# Substitutions in a minibinder against a Jeotgalibacillus TPM domain-containing protein

The target is a TPM domain-containing protein from Jeotgalibacillus.

Target sequence: MNASGMLRGYASKAMPNDAYFAHVTKTMEKQLKQWDSDYELFVNTTDGYRIAVLLGEKRYASALSVEEWDTLQQNAPFSVDRAIWQQLQEQGLEVKTGFGDYIEKVFGGFMSN

Starting minibinder: NSISPELMKRLKKLEKYVDPEIFDAFVEKLSKEPAAIELLEEAFDKYVLKTLKAFAKQYRKEQAAKKNQ

Folding the sequences together gives this model.
């Protein structure tokens, strides 16, 4: 009962990859729109799990193979979220805190620290 | 961040599969995890039940460990 996101982890491990991807991308889009309502998020599952994030002329992309996704999904409650956000940050996307606690849970140390 | 009436109705159908004390602890823990609430609102009933059963297994292990301390 002591880990943040414990119930989310139990639920995510029980779900098909595609269903969890849909949930994670919806969660991410909600977070992006809290930072700027002009953010747009697009997805493609034809070849792995691909995400495009647009803000005006700015473009950011994330891609994980099906195998990478499944490994991360089975690992820990926010592991796929962290992998995606890290890929976007590497491309210059500004990750803001103080808009709820989702980002804090993604980067808050229980996954990588 | 509160459990919606719709989700609570679905959860109540699952109360019979676990000890009432464990079910109450699950609902209390869930009420403090908005990310889990959001996911379970989207999940099919079988995944919600699997989540409850996984919680129950861990809860029993933690209660046993506390008695040994």
């Amino acid at each position: 009962m002591n880990a943040s996101g414990m119930l989310r982890g139990y639920a995510s491990k029980a779900m098909p990859n595609d269903a969890y991807f849909a949930h994670v991308t919806k969660t991410m889009e909600k977070q992006l729109k809290q930072w700027d309502s002009d953010y747009e998020l697009f997805v493609n599952t034809t070849d792995g799990y691909r995400i495009a994030v647009l803000l005006g002329e700015k473009r950011y992309a994330s891609a994980l193979s099906v195998e990478e996704w499944d490994t991360l999904q089975q690992n820990a409650p926010f592991s796929v979220d962290r992998a995606i956000w890290q890929q976007l940050q590497e491309q210059g996307l500004e990750v803001k805190t103080g808009f709820g606690d989702y980002i804090e849970k993604v980067f808050g140390g229980f996954m990588s620290n | 961040n509160s459990i919606s009436p719709e989700l609570m109705k679905r959860l109540k159908k699952l109360e019979k599969y676990v000890d009432p004390e464990i079910f109450d602890a699950f609902v209390e823990k869930l009420s403090k995890e908005p990310a889990a609430i959001e996911l379970l609102e989207e999940a099919f009933d079988k995944y919600v039940l699997k989540t409850l059963k996984a919680f129950a297994k861990q809860y029993r292990k933690e209660q046993a460990a506390k008695k040994n301390q």

All structures and binding outcomes here are computed, not measured.

## L30A

The starting design is the first reference. Its Leu30, in helix 2, rests against target Leu7. L30A appears to impair predicted binding severely, and the variant has no reliable bound structure. Alanine is probably too short to maintain this hydrophobic contact.

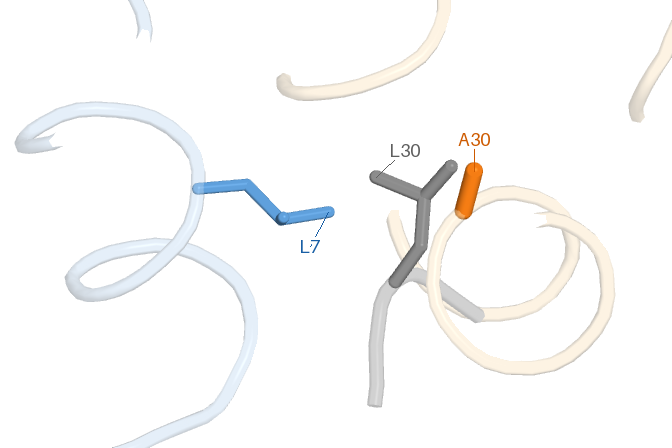
L30A beside target Leu7, with the old side chain gray, the new one orange and target residues blue. Only one of the repeated predictions is pictured each time, with dashes for its possible hydrogen bonds; the text goes by what most predictions agree on, which may be fewer bonds.

## K29Q/A35I/L39A

Binder Lys29, in helix 2, lies against target Met6 and Leu7. In helix 3, Ala35 touches target Phe78, while Leu39 reaches Ala11, Ser12, Met15, Tyr20 and His23. These three substitutions loosen the predicted grip. The binder's placement becomes uncertain, and no single change can be blamed.

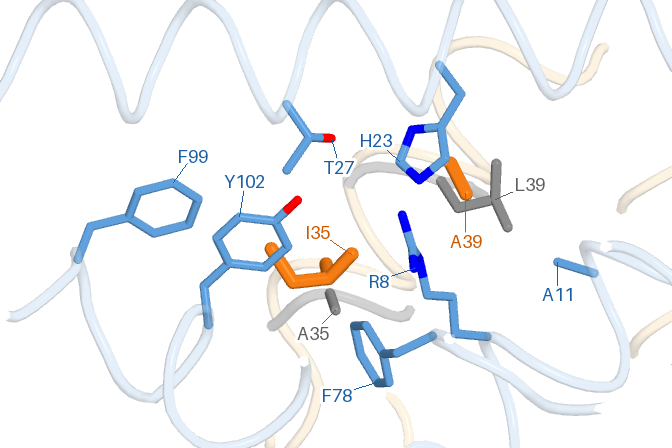
L39A and A35I near target Arg8, Ala11, His23, Phe78 and Tyr102.

## E38F/L40G/E62K

Binder Glu38 forms a salt bridge with target Lys30, Leu40 grazes target Ala11, and Glu62 in helix 4 has no regular partner. With E38F/L40G/E62K introduced, predicted affinity falls sharply, and no dependable complex emerges. Losing the charge pair could contribute, as could placing a flexible glycine inside helix 3.

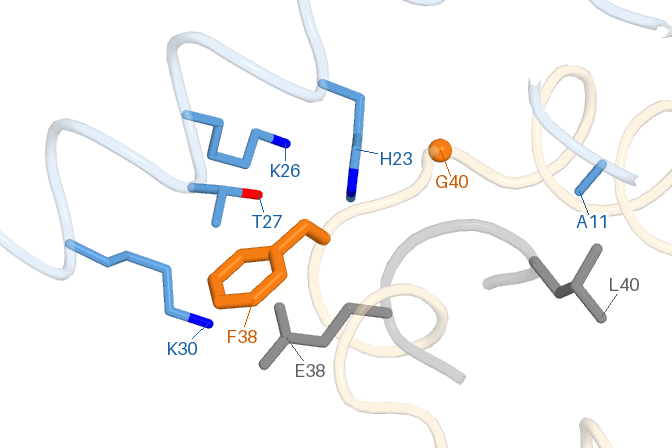
E38F and L40G, overlaid on the reference pose, near target Ala11, His23 and Lys30.

## L39A/E42D

Binder Leu39 spans the target patch from Ala11 to His23. One turn along, Glu42 hydrogen-bonds to target His23 and forms a salt bridge with Lys26. With L39A/E42D in place, predicted binding rises greatly, and this variant becomes the reference.

Ala39 touches only His23, while Asp42 keeps both polar interactions and now leans on His23 instead of Lys26. Binder Ala35 gains contact with target Arg8, and Ala43 with Met15. Two shorter side chains may let helix 3 sit closer, though this variant cannot separate their contributions.

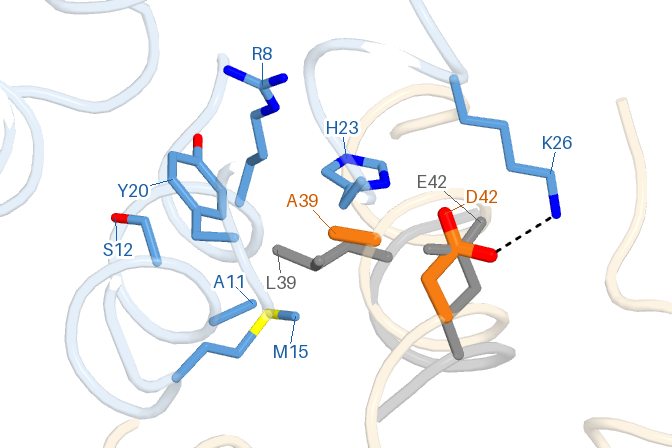
L39A and E42D among target Ala11, Met15, Tyr20, His23 and Lys26.

## Y17H

Binder Tyr17, in helix 1, makes no consistent contact with the target. Carrying Y17H, the binder is predicted to bind better than the reference, and the substitution is kept. His17 makes no steady contact either, so the interface does not explain the gain.

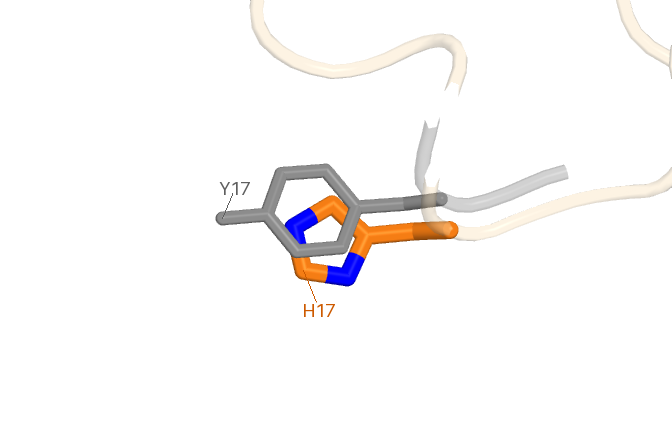
Y17H, with no target residue near enough to show.

## F26M/Y47W

Binder Phe26, in helix 2, meets target Leu7, and Tyr47, in helix 4, covers Ala14, Met15 and Pro16. With F26M/Y47W in place, the modelled target is engaged far worse than by the reference, and the arrangement of the pair is unresolved. Flexible methionine may support Leu7 less well than a ring, or tryptophan may be too bulky for its patch.

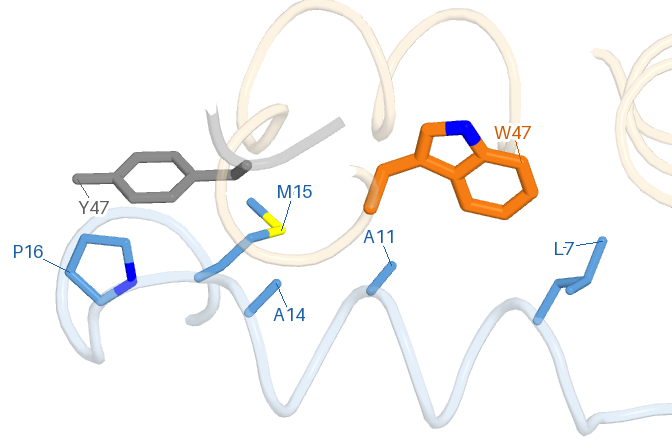
Y47W, overlaid on the reference pose, near target Ala14, Met15 and Pro16.

## L11I/K29Q

Binder Leu11, in helix 1, has no lasting target contact. Lys29 touches target Met6 and Leu7 and, in this reference, hydrogen-bonds to the backbone of Ala3. L11I/K29Q appears to weaken predicted binding greatly. Gln29 retains the packing but loses the hydrogen bond, and Ile11 stays off the interface. The lost bond may matter, as may a beta-branched residue in helix 1.

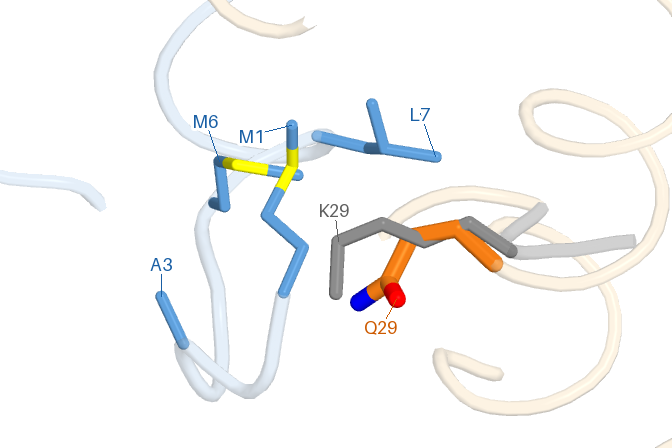
K29Q beside target Ala3, Met6 and Leu7.

## E33R/A35E/E38R

Binder Glu33, in the loop before helix 3, touches target Gly5 and Leu7 and hydrogen-bonds to the backbone of Met6, Leu7 and Arg8. Ala35 meets target Arg8 and Phe78, and Glu38 pairs with Lys30. The substitutions loosen the predicted grip drastically, leaving no trustworthy binding mode.

A carboxylate suits the exposed backbone NH groups at the start of a target helix, and arginine cannot accept those bonds. Arg38 would also face a like charge. Either could account for the loss.

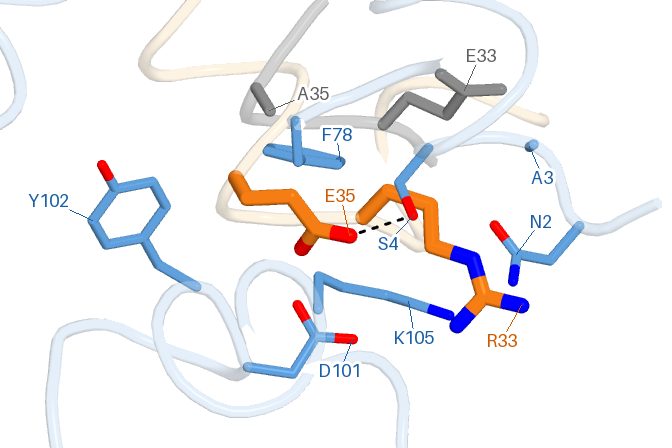
E33R and A35E near target Ala3, Ser4, Phe78, Tyr102 and Lys105.

## L30M/L40F/A43G

Binder Leu30 contacts target Leu7, Leu40 brushes Ala11, and the loop residue Ala43 touches Met15. With L30M/L40F/A43G introduced, computed affinity drops steeply, and the binder finds no convincing position. Altered packing around Leu7, added bulk at 40 and a looser loop are all possible causes.

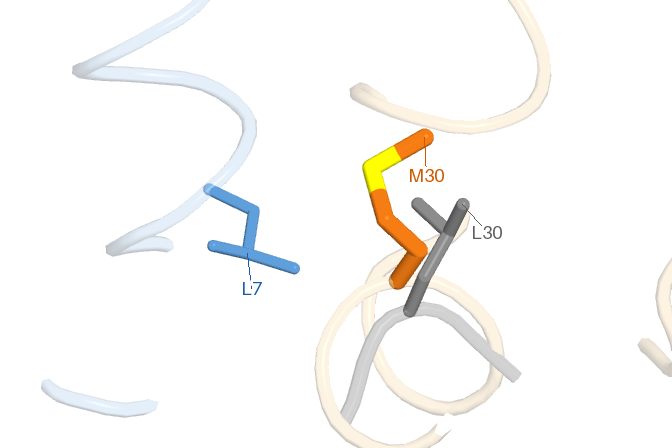
L30M, overlaid on the reference pose, beside target Leu7.

## A35I

Binder Ala35 sits against target Arg8 and Phe78. With A35I alone in place, predicted binding falls a long way. No reliable complex shows what isoleucine touches, so the cause is unclear beyond a poor match to this version of the binder.

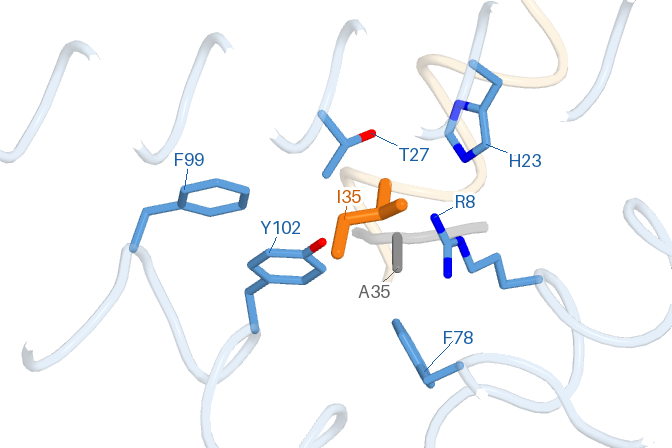
A35I near target Arg8, Phe78, Phe99 and Tyr102.

## L7F

The binder's own Leu7, in helix 1, has no steady target contact. Carrying L7F, the binder is expected to bind far worse than the reference. Phe7 also stays off the target, but contacts shift elsewhere: binder Leu40 settles against target Ala11, Ala35 leaves Arg8, and Asp42 stops packing against His23. The larger ring may reposition helix 3 from within the binder.

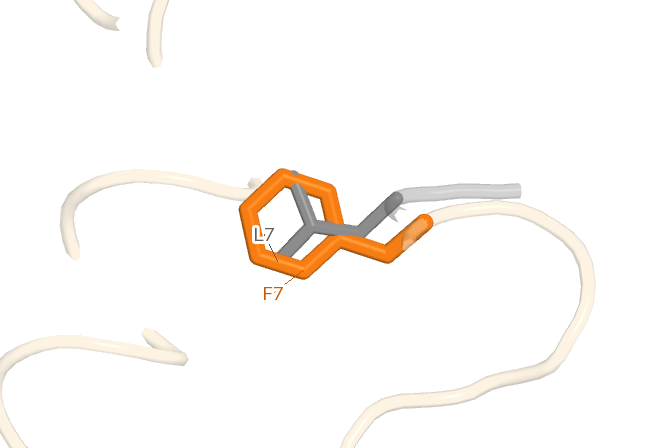
L7F, with no target residue close enough to draw.

## L30M/E33R/Y47E

Binder Leu30 and Glu33 both meet target Leu7, with Glu33 also bonding to the nearby backbone, and Tyr47 covers Ala14 through Pro16. With L30M/E33R/Y47E in place, predicted engagement is much poorer than the reference's, without a settled bound structure. The variant removes a hydrogen-bond acceptor and puts a charge against a nonpolar patch, either of which could be costly.

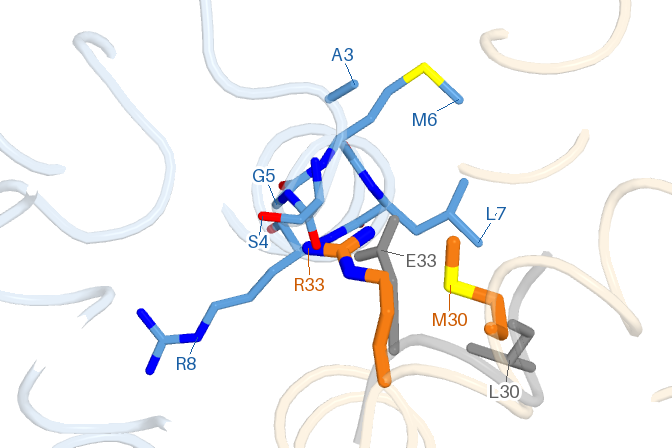
E33R and L30M, overlaid on the reference pose, near target Gly5, Met6, Leu7 and Arg8.

## K29Y/E38V/Y47V

Binder Lys29 contacts target Ala3, Met6 and Leu7, Glu38 pairs with Lys30, and Tyr47 lies over Ala14 through Pro16. K29Y/E38V/Y47V appears to impair modelled binding heavily, and the docking is uncertain. Valine can neither form the salt bridge nor cover as much surface as tyrosine, though the effects cannot be separated from that of Tyr29.

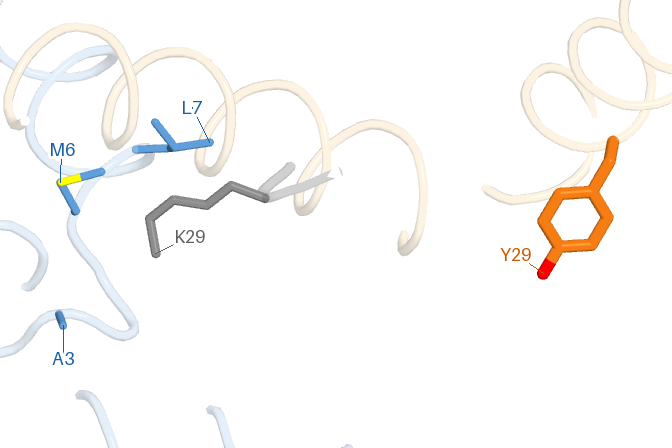
K29Y, overlaid on the reference pose, near target Ala3, Met6 and Leu7.

## E33K/A39V/Y47R

Binder Glu33 holds the target backbone from Met6 to Arg8, Ala39 touches His23, and Tyr47 rests on the patch around Met15. The predicted grip is greatly loosened by these substitutions, with no credible complex. Lysine, like arginine, cannot accept the backbone bonds. Crowding by Val39 or the charge of Arg47 may also contribute.

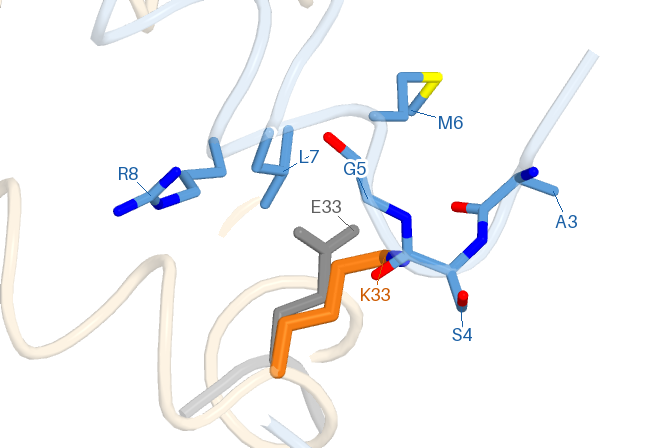
E33K, overlaid on the reference pose, near target Gly5, Met6, Leu7 and Arg8.

## K29Q

Binder Lys29 bonds to the backbone of target Ala3 and lies along Met6 and Leu7. With K29Q introduced by itself, predicted affinity falls sharply, and the binder cannot be placed reliably. In this background, then, the substitution is costly even without L11I, although no contacts are available to show why.

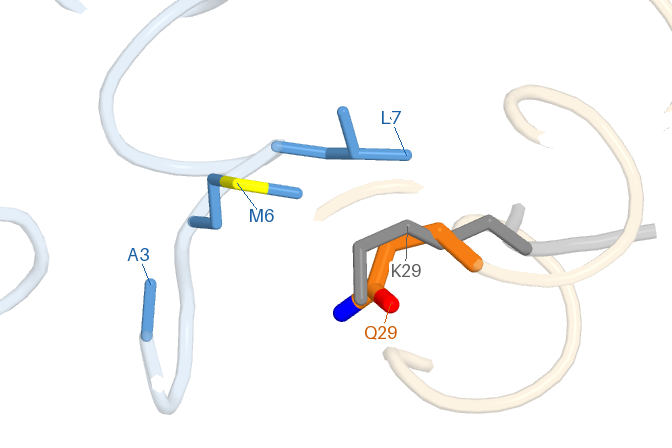
K29Q near target Ala3, Met6 and Leu7.

## D42E

Binder Asp42 packs against and hydrogen-bonds to target His23, and pairs with Lys26. With D42E restoring the original residue, predicted binding falls substantially. Glu42 makes the same contacts, so they do not explain the loss, but its extra methylene may impose a less favorable geometry. Ala39 is still present, which indicates that the earlier L39A/E42D gain depends on aspartate.

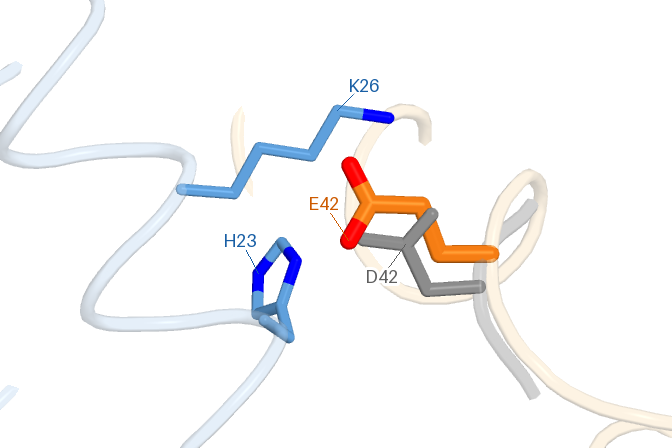
D42E beside target His23 and Lys26.

## K29Q/A35I/F44E

Binder Lys29 contacts target Ala3, Met6 and Leu7, Ala35 meets Arg8 and Phe78, and Phe44, in the loop after helix 3, has no steady target partner. Carrying K29Q/A35I/F44E, the binder is predicted to bind better than the reference, and all three substitutions are kept.

Gln29 preserves the lysine's contacts, including the Ala3 hydrogen bond, and Ile35 extends to target Tyr102. Binder Glu38 gains packing against target His23 and Lys30 and a hydrogen bond to Thr27, while Asp42 releases His23. Glu44 stays off the interface.

K29Q and A35I are each strongly unfavorable alone, so the gain depends on the combination. Glu44 may alter the loop and let helix 3 seat differently, but F44E is never tested alone.

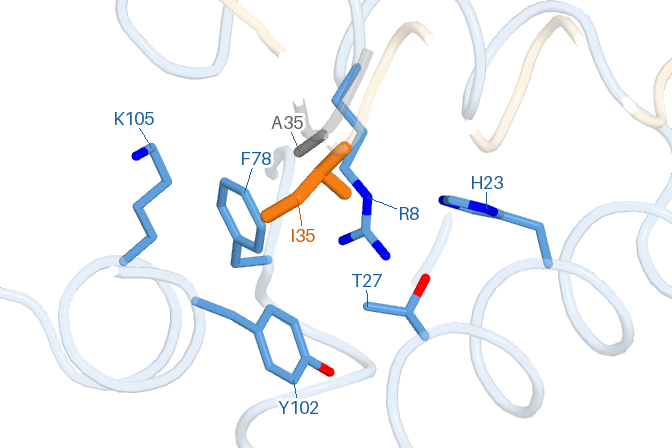
A35I near target Arg8, Phe78 and Tyr102.

## The resulting design

The best design carries Y17H/K29Q/A35I/L39A/E42D/F44E. It is predicted to bind far better than the starting design, with a confidently modelled interface.

Final sequence: NSISPELMKRLKKLEKHVDPEIFDAFVEQLSKEPIAIEALEDAEDKYVLKTLKAFAKQYRKEQAAKKNQ

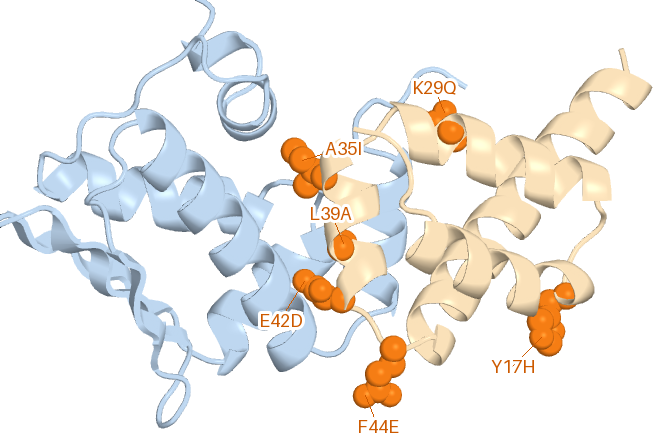
The final complex, with the target pale blue, the binder pale orange and side chains that differ from the start as orange spheres.

## What this target wants

The predictions favor a hydrophobic cradle around target Leu7, built from binder Phe26, Leu30, Ala36 and Phe55, with Glu33 accepting hydrogen bonds from the backbone of Met6 through Arg8. Helix 4 extends the nonpolar contact, with Tyr47 on target Met15 and Pro16, Lys50 on Ala14, and Thr51 and Ala54 on Tyr10.

Along helix 3, they favor acids facing the target's lysines: Glu38 for Lys30 and the short Asp42 for Lys26, with a small Ala39 against His23. Gln29 and Ile35 are favored only as a set with Glu44.

Shortening Leu30 and lengthening Asp42 are both disfavored. So is every variant with a positive charge at 33 or a replacement for Glu38 or Tyr47, although those changes always come with others. Positions away from the target also need care, since His17 improves predicted binding and Phe7 sharply reduces it without either making steady contact.